Engineer: The target is an HTH araC/xylS-type domain-containing protein from Eubacteriales, possibly just one domain of it: MRVKTAKQLLASSALTVTEIAGLLGFSSSQHFAASFKLYEGKTPTQYRCFAKEQNGLHNGKGRAARSRE

The binder is a nanobody, numbered sequentially along its chain, and starts as: QVQLQESGGGLVQAGDSLRLSCTTSGSTSGITIMGWFRQAPGEEREFGASISWDGATYYADSVKGRFTISRDNAKNTVYLQMNSLKAEDTAVYYCAAVQQLGLFPPNVKLYWGQGTQVTVSS

In silico complex, binder last:
Amino acid sequence: MRVKTAKQLLASSALTVTEIAGLLGFSSSQHFAASFKLYEGKTPTQYRCFAKEQNGLHNGKGRAARSRE
Amino acid sequence: QVQLQESGGGLVQAGDSLRLSCTTSGSTSGITIMGWFRQAPGEEREFGASISWDGATYYADSVKGRFTISRDNAKNTVYLQMNSLKAEDTAVYYCAAVQQLGLFPPNVKLYWGQGTQVTVSS
């Protein structure tokens, strides 16, 4: 499922929303964002912010991405 | 761990062709997507092309029709055939691999190569 892979990439990588959309084969970043929000209830940007707060506290498991990365 | 090694970059003239290679090694089980990104000096990295484990391919509009991504499973290698090169294709090209690990818990890793320079002179 492309949205499940997108969630993991948003949480654990520095890829931008546009890069994830391309990598996963969405026709545009806007189409990706709409599909993601429909499935997840958050935009990709909102989800990344939420997920990085959970992961970026004292976890240290990998390189946390900042916004836009 | 997965290691990616790019090769095939160089200096070419506008209109020329060039083929990049990306060879994977290490613990490669679970790689579901491989792709190419590029970054010109002073610009943000941008998506170029990707290939999924099932053979589906995707291209950025700027390269569609000129670039072809392909895969040779026997060699653990993904290729980017770049035809009709233009000056704006000048960039460092990075290979990337998405590995889906673990059922307990699910986990996705992203790996990058070191990059190979492609320079297209007009």
């Amino acid at each position: 499922m492309r949205v499940k892979t997108a969630k993991q990439l948003l949480a654990s990588s520095a890829l931008t929303v546009t890069e994830i959309a391309g990598l996963l084969g969405f026709s545009s970043s806007q189409h990706f964002a709409a599909s993601f929000k429909l499935y997840e209830g958050k935009t990709p940007t909102q989800y990344r912010c939420f997920a990085k707060e959970q992961n970026g506290l004292h976890n240290g498991k990998g390189r946390a991405a900042r916004s836009r990365e | 761990q997965v290691q990616l090694q790019e090769s095939g970059g160089g200096l070419v003239q506008a209109g020329d062709s060039l083929r990049l290679s990306c060879t994977t090694s290490g613990s490669t089980s679970g790689i579901t997507i491989m792709g190419w990104f590029r970054q010109a000096p002073g610009e943000e990295r941008e998506f170029g092309a990707s290939i999924s484990w099932d053979g589906a391919t995707y291209y950025a509009d700027s390269v569609k029709g000129r670039f072809t991504i392909s895969r040779d499973n026997a060699k653990n290698t993904v290729y980017l055939q770049m035809n009709s090169l233009k000056a704006e294709d000048t960039a460092v090209y990075y290979c990337a691999a998405v590995q889906q690990l673990g059922l307990f818990p699910p986990n996705v890793k992203l790996y990058w190569g070191q990059g190979t320079q492609v320079t297209v002179s007009s």

Where is the site?

Analyst: It spans helical target residues from K4 to L9 and E19 to L24, plus nearby loops. The binder's I33, F37, F47, S50 and V98 gather around target L23. These structures and all outcomes come from computation, not measurement.

Engineer: Binder L110, in CDR3, rests against target L15. Is L110W bad news for binding?

Analyst: Yes, predicted binding suffers. No reliable pose emerges; perhaps tryptophan is too bulky where binder F37 and W112 also meet that leucine.

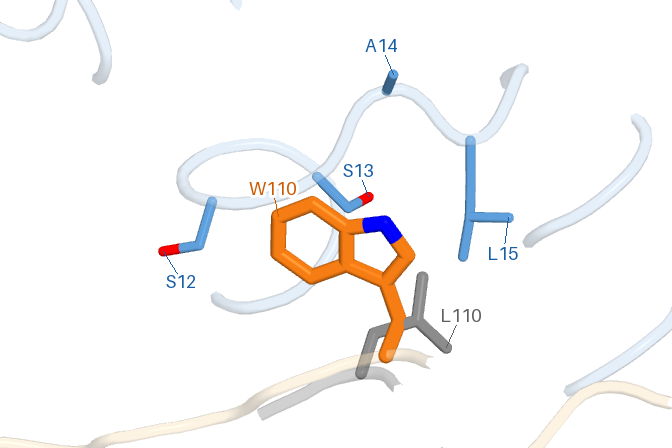
L110W beside target S12 to L15, with the old side chain gray, the new one orange and target residues blue. Dashes in these pictures mark polar contacts in a single prediction; the text counts only contacts that most of the models share.

Engineer: Binder Q100, in CDR3, grazes target T5. Would Q100E raise or lower binding?

Analyst: Raise it, the predictions say. E100 hydrogen-bonds to and packs against target T5, which binder V108 now also contacts. The carboxylate probably suits threonine's hydroxyl. This variant becomes the baseline.

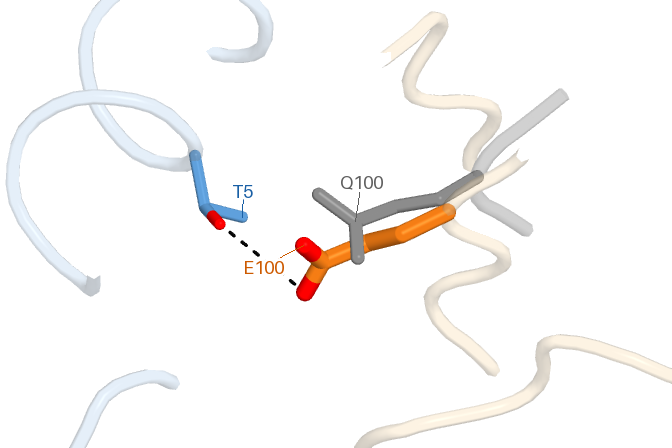
Q100E beside target T5.

Engineer: Binder I33 touches target L23 and L24, Y58 meets target G25, and V108 contacts target T5, Q8 and L9. Is the I33T, Y58I, V108I variant worse than the baseline?

Analyst: Yes, far worse in prediction, with no dependable pose. Threonine may suit the leucines poorly, but no substitution is isolated.

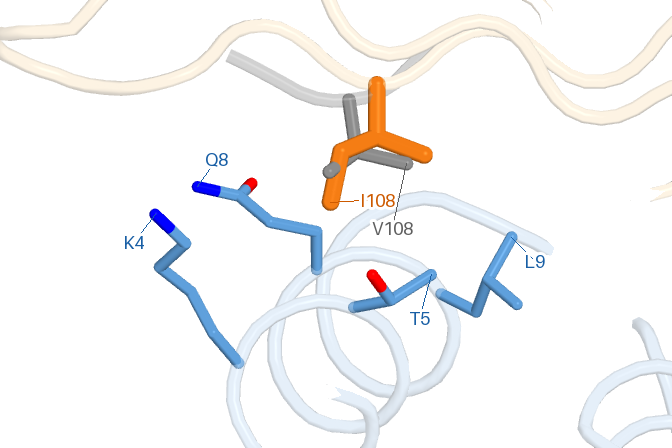
V108I beside target K4, T5, Q8 and L9.

Engineer: In CDR3, F104 brushes target K4, and the P106 backbone hydrogen-bonds to target Q8. Does F104V with P106Y hurt?

Analyst: No, predicted binding is about level, so the baseline stays. Y106 packs against target K4 and Q8 and hydrogen-bonds to target T5, while V104 has no steady contact. New contacts need not mean a net gain.

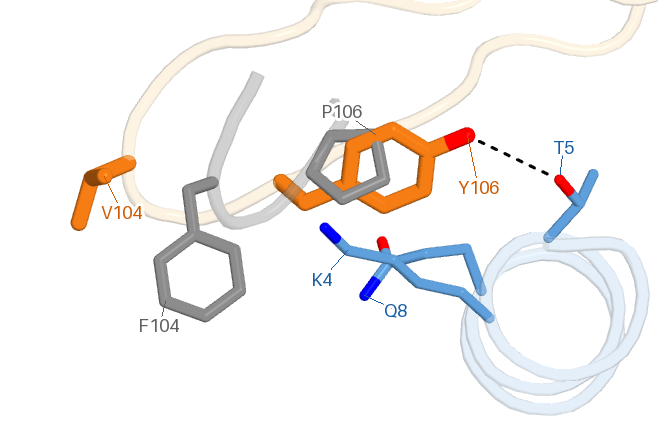
P106Y and F104V near target K4, T5 and Q8.

Engineer: Binder V108 sits against target T5, Q8 and L9. Which way would V108H move binding?

Analyst: Sharply down, by prediction, leaving no trustworthy pose. A larger, polar ring probably fits this helix face poorly.

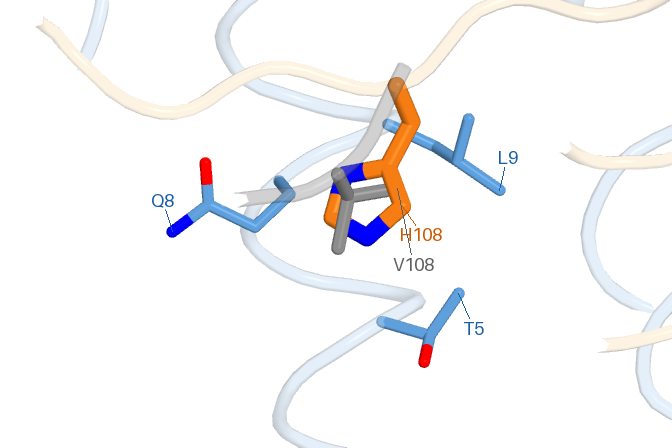
V108H beside target T5, Q8 and L9.

Engineer: Is L110P, replacing the binder leucine against target L15, worse than the baseline?

Analyst: Yes, it is predicted to be far worse, without a convincing pose. Proline may both shorten the contact and distort the backbone.

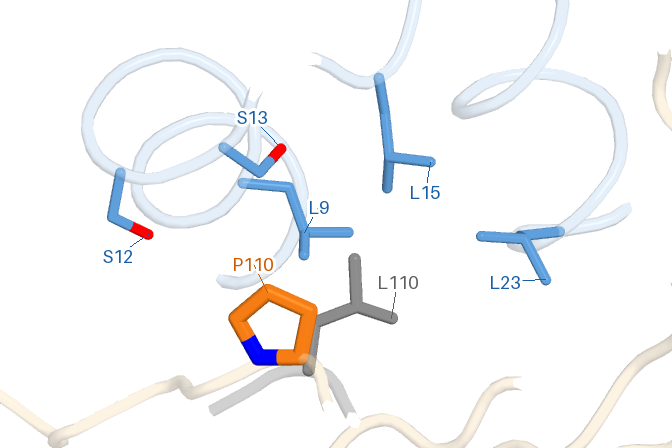
L110P near target L9, L15 and L23.

Engineer: Binder G35, in CDR1, skims target L23, V108 meets target T5, Q8 and L9, and L110 meets target L15. Are G35A, V108G and L110F together bad news?

Analyst: Yes, modelled binding suffers badly, and the pose is uncertain. Glycine removes valine's packing surface while the others add bulk; any could be responsible.

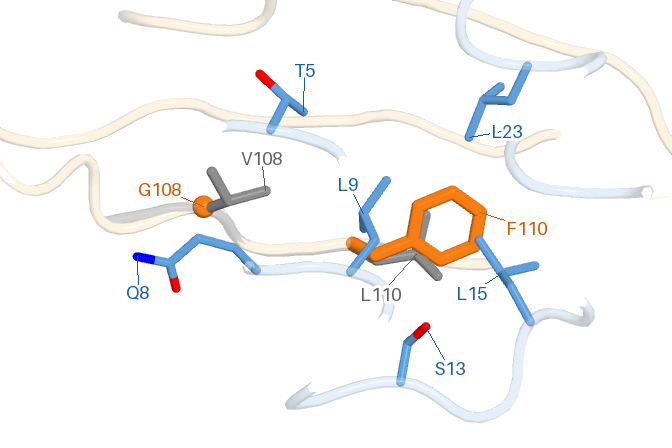
L110F and V108G laid onto the earlier pose, near target T5, Q8, L9 and L15.

Engineer: Binder S50, in CDR2, hydrogen-bonds to the backbone of target G22 and L23. E100 bonds to target T5, and V108 contacts target T5, Q8 and L9. Would S50L, E100Y and V108H raise or lower binding?

Analyst: Lower it, the predictions suggest. The pose changes: L50 meets target L9 and L23, H108 moves to target T18 and G22, and Y100 has no stable partner. Lost hydrogen bonds may contribute.

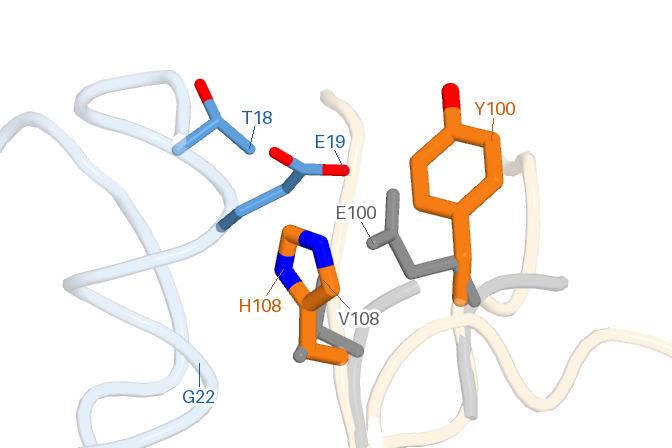
V108H and E100Y with target T18, E19 and G22, the old binder laid onto the new pose.

Engineer: Is V108Y, replacing that same valine against target T5, Q8 and L9, worse than the baseline?

Analyst: Yes, expected binding is far weaker, with no settled pose. As with histidine, the ring probably lacks room.

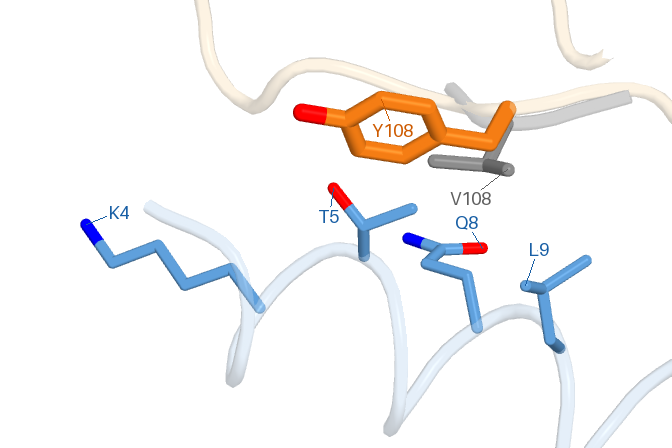
V108Y laid onto the earlier pose, near target K4, T5, Q8 and L9.

Engineer: Binder G35 grazes target L23, Y58 meets target G25, and L110 meets target L15. Do G35R, Y58T and L110I spell trouble?

Analyst: Yes, predicted binding falls steeply, and no pose is credible. A long, charged arginine near the target leucine may be disruptive, though the effects are inseparable.

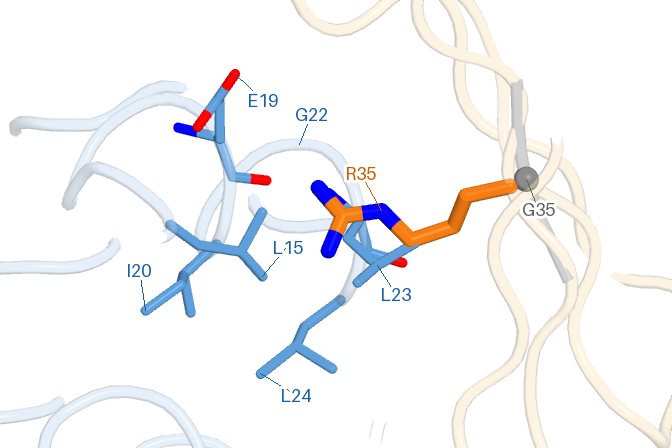
G35R laid onto the earlier pose, near target E19, G22 and L23.

Engineer: Binder P106 hydrogen-bonds through its backbone to target Q8. Would P106L strengthen or weaken binding?

Analyst: Strengthen it, by prediction, making this the baseline. L106 keeps that bond and leans on target K4, plausibly along lysine's hydrocarbon stem. Tyrosine also reaches that lysine, without a gain when paired with F104V, so contact alone may not explain it.

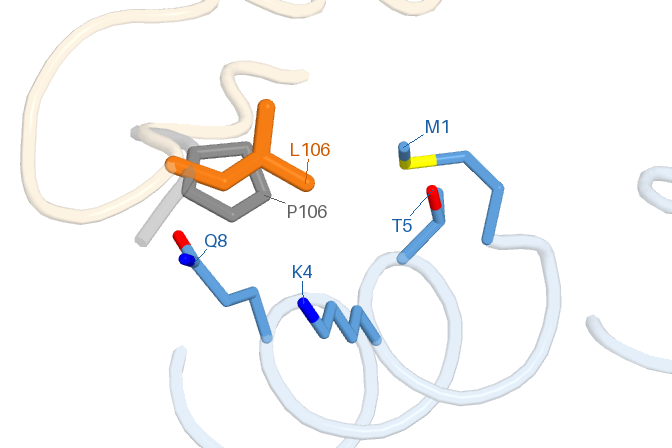
P106L beside target M1, K4, T5 and Q8.

Engineer: Binder I33 contacts target L23 and L24, and S50 bonds to the backbone of target G22 and L23. V108 meets target T5, Q8 and L9, now with a backbone hydrogen bond to that glutamine. Is the I33F, S50G, V108I variant worse?

Analyst: Yes, far worse as modelled, with no reliable placement. Crowding or the missing serine hydroxyl could explain it.

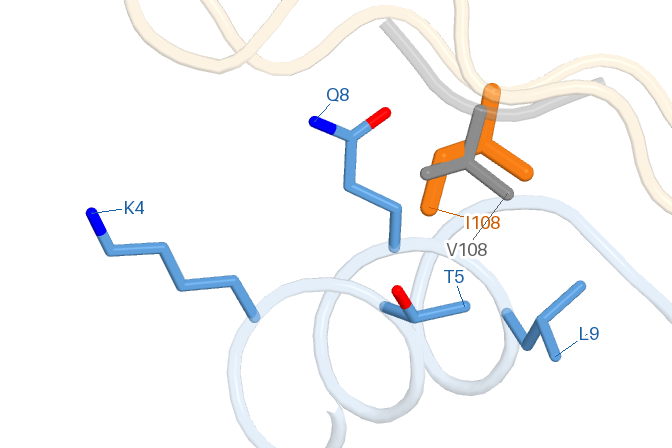
V108I laid onto the earlier pose, near target K4, T5, Q8 and L9.

Engineer: Binder N107, in CDR3, only brushes target Q8. Is N107T bad news?

Analyst: No, the prediction is neutral, and the baseline stays. Threonine's contact is just as marginal, which probably explains why.

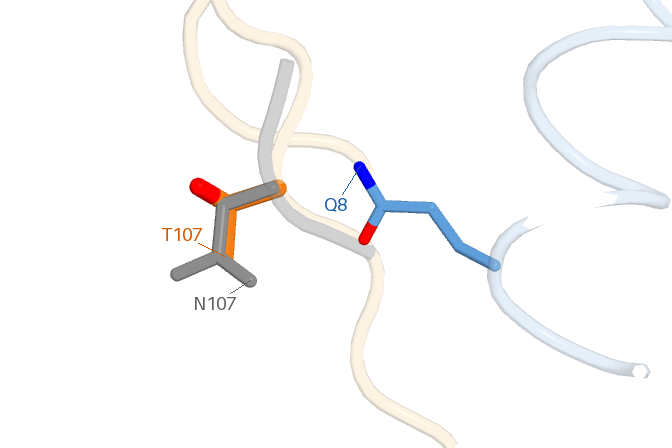
N107T beside target Q8.

Engineer: Binder Y58, in CDR2, lies against target G25, and N107 skims target Q8. Would Y58H with N107T raise or lower binding?

Analyst: It is expected to raise it, and both join the baseline. H58 contacts target G22, G25 and S27 and hydrogen-bonds to the backbone of target F26. T107 stays marginal, and binder V108 loses its backbone bond. Since N107T alone is neutral, histidine's hold on the loop likely supplies the gain.

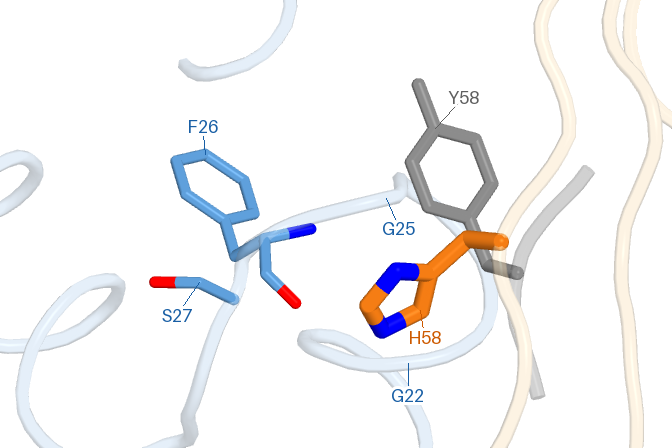
Y58H beside target G22, G25, F26 and S27.

Engineer: Binder G35 grazes target L23, while L106 touches target K4 and bonds to target Q8. Is the G35H, L106Y variant worse than the baseline?

Analyst: Yes, predicted binding is much poorer, and the pose is unresolved. Tyrosine at 106 is tolerated in an earlier variant, so suspicion falls on crowding at 35, without proof.

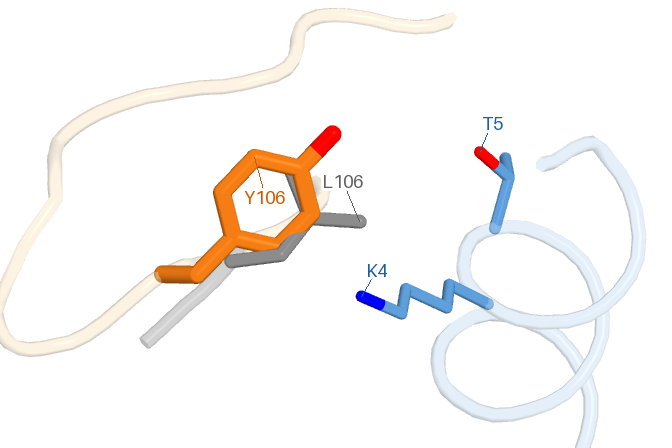
L106Y laid onto the earlier pose, near target K4 and T5.

Engineer: Binder W53 and L103 lack steady contacts, while H58 touches target G22, G25 and S27 and bonds to target F26. Do W53S, H58N and L103G harm binding?

Analyst: No, predicted binding rises, and all three carry forward. N58 hydrogen-bonds to the backbone of target G22 and F26 and rests on target G25. Binder I33 gains contact with target R2, while L106 loses its bond to target Q8. An amide plausibly suits exposed backbone, but S53 and G103, though still without steady contacts, could help indirectly.

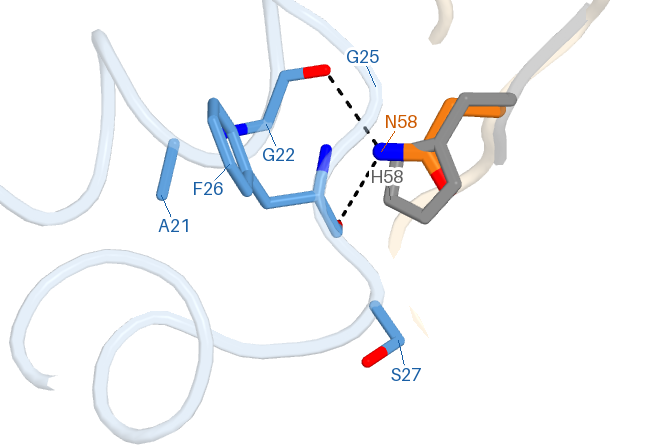
H58N beside target G22, G25, F26 and S27.

Engineer: Which design comes out best overall?

Analyst: That variant, predicted to bind far better than the start, with a confidently modelled interface. It carries W53S, Y58N, Q100E, L103G, P106L and N107T: QVQLQESGGGLVQAGDSLRLSCTTSGSTSGITIMGWFRQAPGEEREFGASISSDGATNYADSVKGRFTISRDNAKNTVYLQMNSLKAEDTAVYYCAAVQELGGFPLTVKLYWGQGTQVTVSS

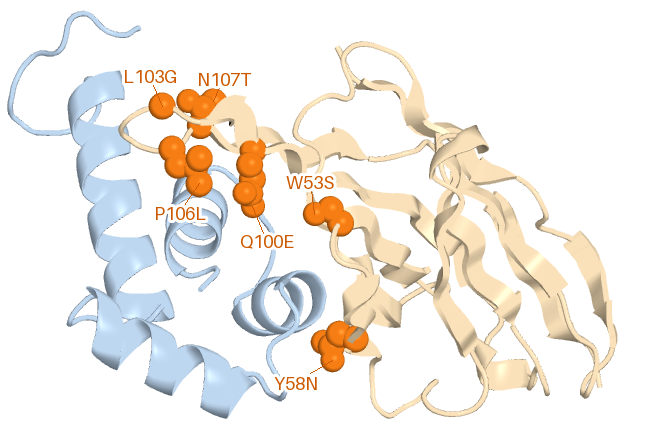
The final complex, with the target pale blue, the binder pale orange and side chains that differ from the start as orange spheres.

Engineer: So what does this target want from a binder?

Analyst: The predictions favor a hydrophobic core: binder I33, F37, F47 and V98 around target L23, and binder F37, L110 and W112 against target L15. They favor a compact valine at binder 108 against target T5, Q8 and L9, and leucine at 106 beside target K4.

Around that core, they favor matched polar groups. Binder R45 forms a salt bridge with target E19, and binder E100 forms one with target R2 while hydrogen-bonding to target T5. Small polar side chains at binder 50 and 58 engage the backbone of target G22, L23 and F26.

They argue against histidine or tyrosine at binder 108 and tryptophan or proline at 110. Enlarging binder G35 or replacing I33 or S50 also looks risky, though that evidence comes only from combined substitutions.